# Tuning a minibinder against ADP-ribosylation/crystallin J1

The starting design is an 84-residue minibinder that rests a set of β-strands against a bacterial protein, ADP-ribosylation/crystallin J1.

Target sequence: MKTVTCYRPLGQKELELVKQSDFKRWPPRLPEQPIFYPVTSEAYAIELTQWNVTDFGKGYVARFEVNKAFMDRFPIKTVGAKRHTEWWVPAEELEALNDNIVGHIDIIREYPQ

Starting binder: MLLDITLLEVDPDAAVLRDEDGREHQVKNGGRVEITNKLGLRFLVAIAEYDPDEPDTVALQVRDKETEESRPAAVRKGELAKIR

Structure prediction before any mutation:
């Protein structure tokens, strides 16, 4: 089975929810969050989590693998500079994405170091 | 996130943004401004990247204070940006 590597910046609140899932599931989206945005690169996620460090003193980056056939259903968008590429996964698809995670959600970076 | 803004002016030092209520906000390079949408949701906006070879465009960084999510958005002068 082929997988796609996804990254996501997160703060302490989201990390606690991921921990409560035994690192298996992302929490559901709020009504004002119509899209879930896994990013395509570690560097982009590192850039984003610095706002968590600035605002809350801690920032994290997760890495996780998703079944490729599932993930290929969603578009990759460039949303800022050229390096800012991400999947747009509708909020109603997040539970299905969670069911298609292979292995665990890994916390690969913590800031400050 | 649910933020609609229009880029009015931009140069290497600052951008001027107009919100849904017509209020203008100046964001200086290295700074952040708070913009509230019509629903009362609050966002912090900063300049992420300005390329002088693309003088009418700027990459913004937008932080949703309610959800704690941040994302960049490329915006072009004179166009309404619907940042989601």
């Amino acid at each position: 089975m082929k997988t796609v590597t996804c990254y996501r910046p997160l703060g302490q609140k989201e990390l606690e929810l991921v921990k409560q899932s035994d690192f298996k599931r992302w929490p559901p989206r709020l009504p004002e969050q119509p899209i879930f945005y896994p990013v395509t690169s570690e560097a982009y996620a590192i850039e984003l989590t610095q706002w968590n460090v600035t605002d809350f003193g801690k920032g994290y980056v997760a890495r996780f693998e998703v079944n490729k056939a599932f993930m290929d259903r969603f578009p990759i968008k460039t949303v800022g500079a050229k390096r800012h590429t991400e999947w747009w996964v509708p909020a109603e698809e997040l539970e299905a994405l969670n069911d298609n995670i292979v292995g665990h959600i890994d916390i690969i970076r913590e800031y400050p170091q | 996130m649910l933020l609609d803004i229009t880029l009015l002016e931009v140069d290497p030092d600052a951008a001027v943004l107009r919100d849904e209520d017509g209020r203008e906000h100046q964001v200086k390079n290295g700074g952040r401004v708070e913009i509230t949408n019509k629903l009362g949701l609050r966002f912090l906006v900063a300049i992420a990247e300005y390329d002088p070879d693309e003088p009418d465009t700027v990459a913004l960084q937008v932080r949703d204070k309610e959800t704690e999510e941040s994302r960049p958005a490329a915006v072009r002068k004179g166009e309404l940006a619907k940042i989601r």

Every structure and binding outcome here comes from a prediction model, and none has been measured.

The binder gathers R32, L44, A46, Q61, R63 and S70 around W51, a tryptophan on a target helix. Binder strand 7 runs across the neighboring surface, where its A74 makes a backbone hydrogen bond with target V79. Salt bridges surround this core, including binder R32 and R63 with target D55, binder E69 with target R8 and R29, and binder R71 with target E86.

Each mutant is compared with the working design, meaning the best sequence so far.

## 1. What does T67Q do in the loop before strand 7?

Result: The prediction is about level, so T67 stays. The threonine rests against target E32 and Q33, while the longer glutamine reaches target L30 instead. Next door, binder E68 trades its salt bridge with target K13 for hydrogen bonds to the target backbone. These exchanges may roughly cancel.

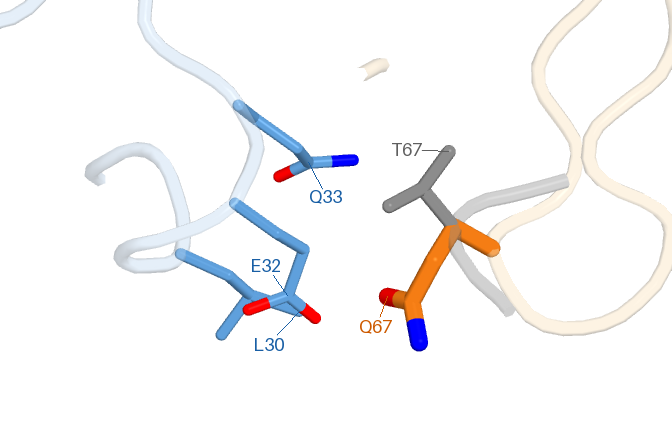
T67Q near target L30, E32 and Q33, with the old side chain in gray, the new one in orange and target residues in blue. Throughout, dashed lines are the polar contacts of just the one model drawn; some don't hold up in repeat predictions, and the text doesn't count them.

## 2. How does E68I fare on strand 7?

Result: Predicted stability hardly changes, and the working design keeps E68. Isoleucine preserves the contact with target F56 but gives up the salt bridge to target K13. That charge pair appears dispensable, although a branched hydrophobic side chain brings no net gain here.

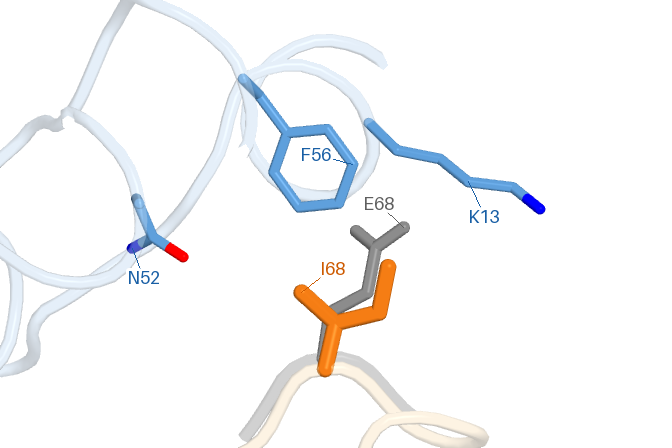
E68I beside target K13, N52 and F56.

## 3. What happens with R84P at the binder's C-terminus?

Result: This mutant comes out behind in the prediction and is dropped. The backbone of binder R84 hydrogen-bonds to target Y37, whereas proline loses that bond and leans on target W88. Binder M1 also loses its backbone bond to target E32. Proline's constrained ring may keep the chain end from settling favorably.

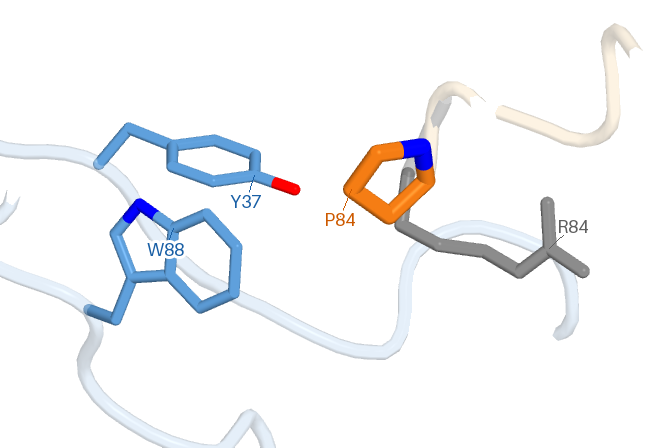
R84P with target Y37 and W88.

## 4. What follows when A74G removes a methyl group?

Result: The mutation is predicted to destabilize the complex, so A74 remains. Glycine keeps strand 7's backbone hydrogen bond to target V79 but loses alanine's contact with target G80. The missing packing, and glycine's greater flexibility within a strand, could both contribute.

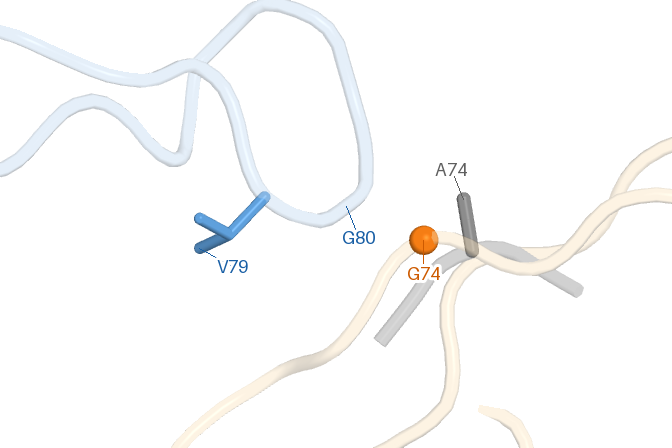
A74G next to target V79 and G80.

## 5. How does Q61M affect strand 6?

Result: Q61M comes out ahead in the prediction and joins the working design. Glutamine touches target W51, while methionine lies against E47 and L48 as well. A flexible, nonpolar side chain probably suits this helix face better than a polar amide, covering the leucine as well as the tryptophan.

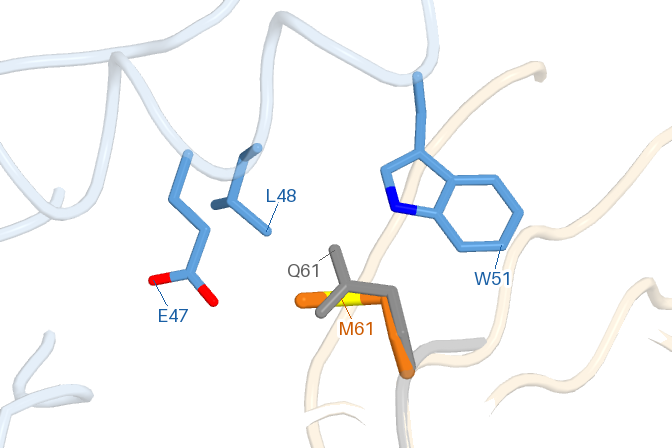
Q61M alongside target E47, L48 and W51.

## 6. What does A73V do on strand 7?

Result: The two designs are roughly tied in the prediction, and A73 is retained. Alanine only grazes target V79 and G80, and valine only grazes G80. This side chain seems too peripheral for the added carbons to find useful packing.

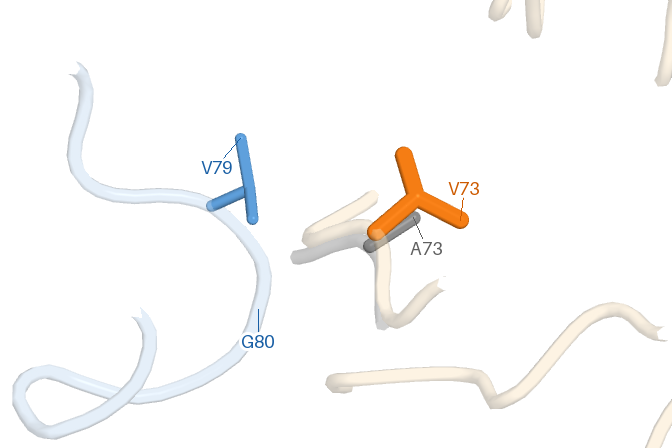
A73V near target V79 and G80.

## 7. What if E69F swaps a charge for a ring?

Result: The swap is predicted to destabilize the complex and is not kept. Phenylalanine still meets target Y37 but cannot replace glutamate's salt bridges with target R8 and R29. Farther along strand 7, binder A74 loses its backbone bond to target V79. The cost could reflect the lost charge, a strand disturbed by the ring, or both.

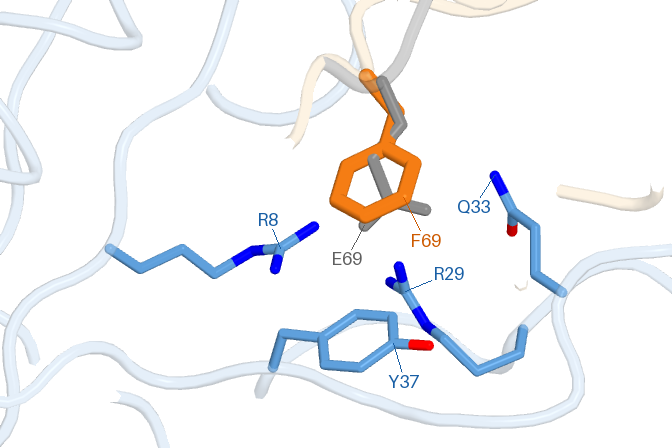
E69F among target R8, R29, Q33 and Y37.

## 8. How does the interface respond to R63F?

Result: The prediction shows little difference, so R63 stays on strand 6. Arginine lies against target W51, hydrogen-bonds to N52 and pairs with D55. Phenylalanine contacts those same residues plus target F56, and its broader packing may make up for the lost polar bonds.

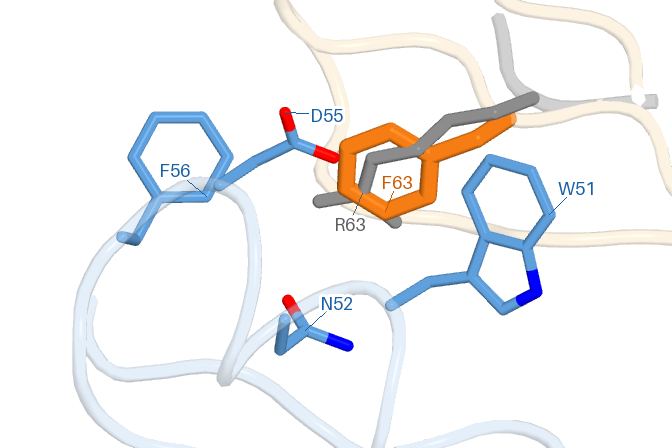
R63F facing target W51, N52, D55 and F56.

## 9. What does E68M change on strand 7?

Result: E68M is predicted to stabilize the complex and is carried forward with Q61M. By this stage glutamate contacts only target F56, whereas methionine covers both D55 and F56. Isoleucine made no difference here, albeit in an earlier background, so methionine's reach and flexibility may matter more than hydrophobicity alone.

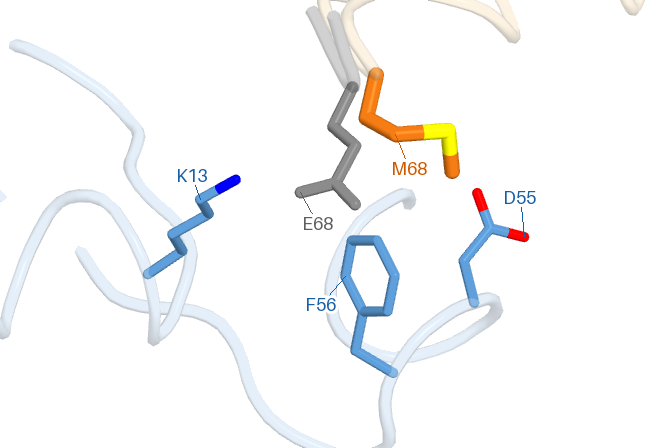
E68M with target K13, D55 and F56.

## 10. How does E69M fare next door?

Result: It finishes about even in the prediction, and E69 remains. Methionine maintains the contact with target Y37 while giving up the salt bridge to target R29. The charge therefore looks replaceable, which suggests that phenylalanine's rigid bulk was part of the trouble with E69F.

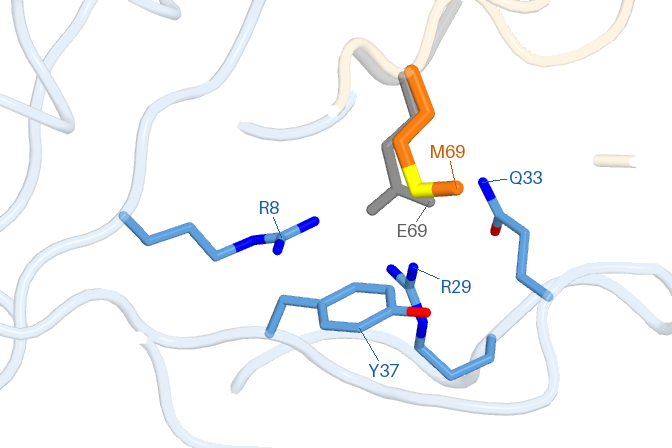
E69M among target R8, R29, Q33 and Y37.

## 11. What happens when E49D shortens an acid on strand 5?

Result: Predicted stability is essentially unchanged, so the working design keeps E49. Either acid touches target A81 and forms a salt bridge with target R83. The long target arginine can probably adjust to both lengths, and its added hydrogen bond to the backbone of binder A48 brings no clear benefit.

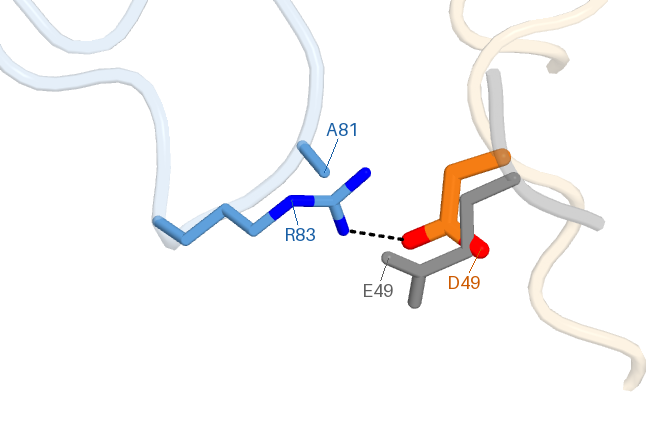
E49D beside target A81 and R83.

## 12. What does S70R do in the middle of strand 7?

Result: S70R comes out far behind in the prediction and is discarded. Like serine, arginine touches target W51, and it adds hydrogen bonds to target N52 and the L48 backbone. Elsewhere, however, binder R32 loses contact with target W51, and binder E49 and A59 lose target A81. Fitting in the long side chain may shift the binder off its seat.

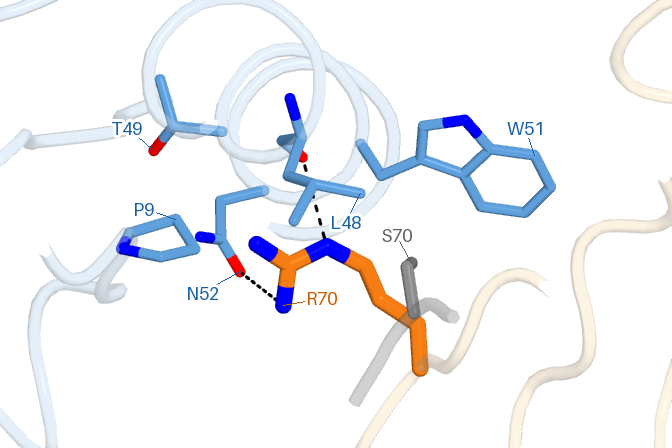
S70R with target P9, L48, T49, W51 and N52.

## 13. What if R32E reverses a charge in a binder loop?

Result: The reversal is predicted to destabilize the complex, so R32 stays. Arginine lies against target W51 and pairs with target D55, while glutamate finds no lasting partner. Repulsion from D55 is a likely contributor, and binder A46 also slips away from target W51.

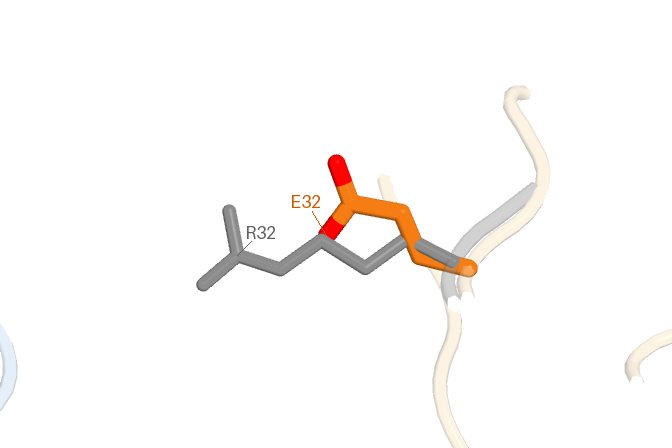
R32E, with the old binder laid onto the new pose and no target residue close enough to draw.

## 14. How does lysine fare in S70K?

Result: The mutant falls well behind in the prediction, and S70 is retained. Lysine keeps serine's contact with target W51 and adds a hydrogen bond to target N52. Yet binder R32, E49 and A59 lose the same contacts as in S70R. The repeated pattern suggests that this site cannot accommodate a long, positively charged side chain.

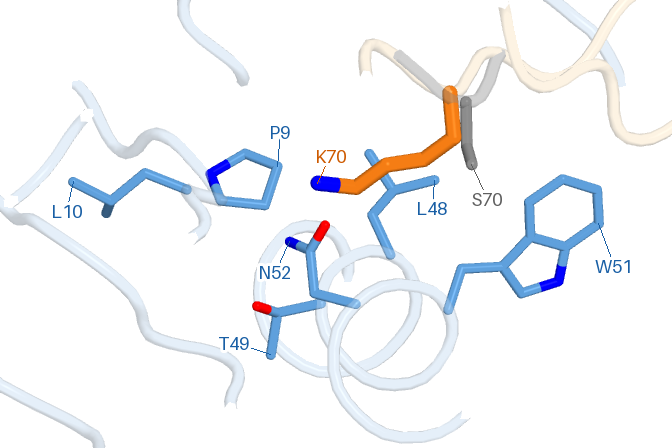
S70K with target P9, L10, L48, T49, W51 and N52.

## 15. What does an aromatic ring do in A73Y?

Result: The prediction scarcely moves, and A73 stays. Despite its size, tyrosine only brushes target G80, much as alanine skims that loop. Binder A74 loses its backbone bond to target V79 while binder P72 gains contact with target G80. As with valine, extra bulk here seems tolerated but unrewarded.

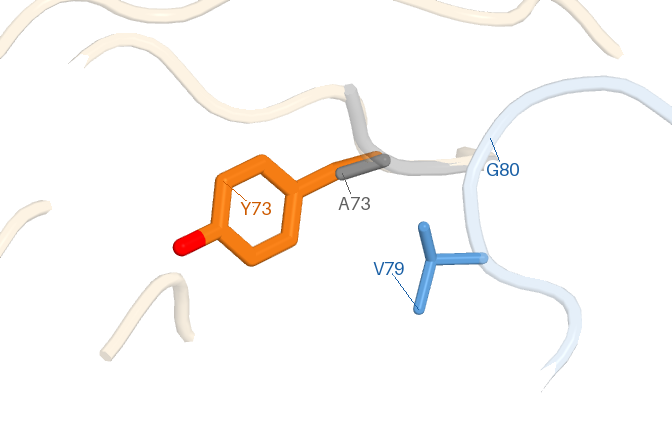
A73Y near target V79 and G80.

## 16. How does R71W affect strand 7?

Result: R71W is predicted to destabilize the complex severely and is set aside. Arginine rests on target Y37 and forms a salt bridge with target E86. Tryptophan does neither, making only glancing contact with target L48. Binder E69 and S70 also lose their packing, so the arginine may help anchor this whole stretch.

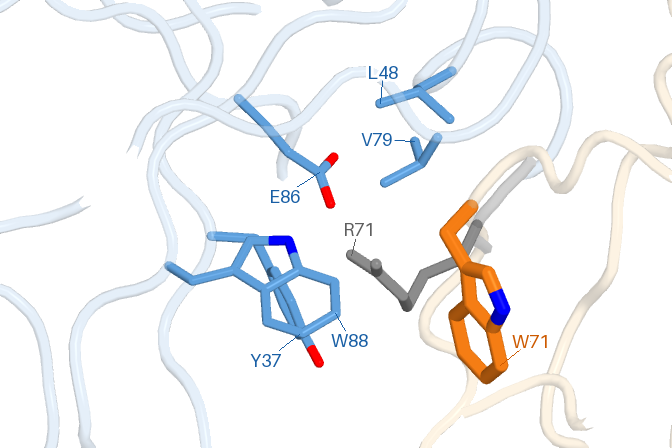
R71W amid target Y37, L48, V79, E86 and W88.

## 17. What happens when A74Y enlarges the side chain?

Result: This mutant comes out a long way behind in the prediction, so A74 remains. Tyrosine preserves the backbone bond to target V79 and the contact with target G80. However, binder A59 loses target G80 and A81, and binder E49 also loses A81. The ring probably wedges this target loop away from the binder's sheet.

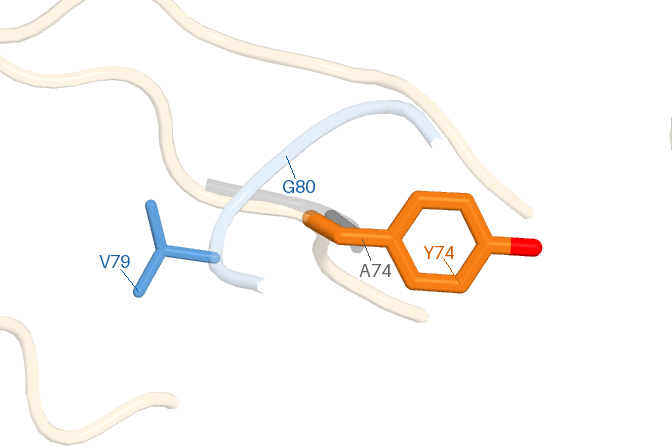
A74Y next to target V79 and G80.

## 18. What if R71D replaces a base with an acid?

Result: R71D lands far behind in the prediction and is not adopted. The binder cannot be placed reliably, so its new contacts are unknown. Aspartate would plausibly repel target E86 and lack arginine's reach across target Y37. Together with R71W, this points to a need for both length and positive charge.

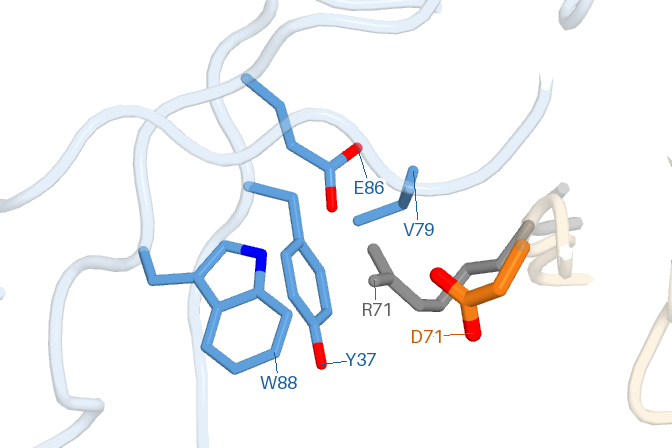
R71D laid onto the earlier design's pose, with target Y37, V79, E86 and W88.

## 19. What does P72A do within strand 7?

Result: P72A is predicted to stabilize the complex and enters the working design. Proline touches target Y44, V79 and H84. Alanine gives up V79, keeps the others and adds a hydrogen bond from its backbone to Y44. Unlike proline, alanine has a backbone NH to donate and fits regular strand geometry more easily, either of which could explain the gain.

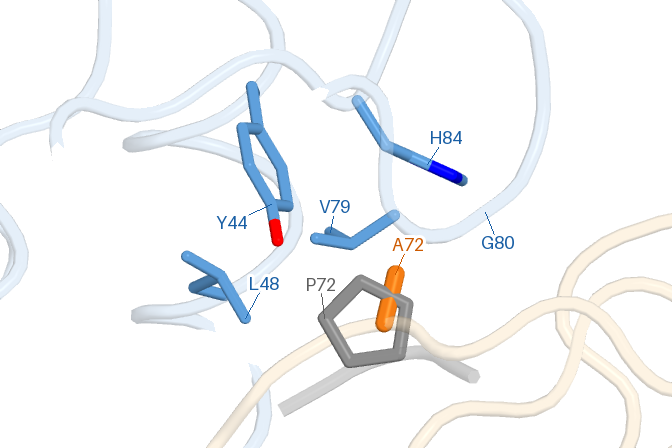
P72A with target Y44, L48, V79, G80 and H84.

## The final design

The best design of the series is Q61M/E68M/P72A. It comes out far ahead of the start in the prediction, and its interface is modelled with confidence.

Final binder: MLLDITLLEVDPDAAVLRDEDGREHQVKNGGRVEITNKLGLRFLVAIAEYDPDEPDTVALMVRDKETMESRAAAVRKGELAKIR

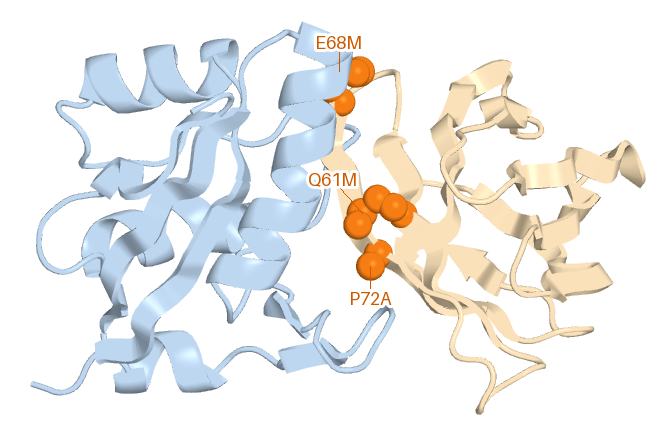
The whole final complex, with the target in pale blue, the binder in pale orange and the Q61M/E68M/P72A side chains as orange spheres.

## What this target wants from a binder

Along the target helix that carries W51, the predictions favor flexible, nonpolar packing. Binder L44, A46 and M61 meet the tryptophan, with M61 extending to target E47 and L48, while binder M68 covers target D55 and F56. Binder position 63 accepts either arginine or phenylalanine.

The predictions also favor arginine at binder positions 32 and 71. Each combines packing against an aromatic ring with a salt bridge: R32 with target W51 and D55, and R71 with target Y37 and E86. Other binder positions are more forgiving, since 49 takes either acid, 69 takes methionine, and 67 and 73 tolerate the substitutions tried.

Where strand 7 runs close to the target, small binder residues score best in the models: serine at 70, alanine at 72 with its backbone free to bond to target Y44, and alanine at 74 against target V79 and G80.

The binder changes to avoid, according to the predictions, are long basic side chains at 70, glycine or tyrosine at 74, acids at 32 or 71, tryptophan at 71, phenylalanine at 69 and proline at 84. Above all, they favor side chains that fit without displacing their neighbors, even over ones that add hydrogen bonds.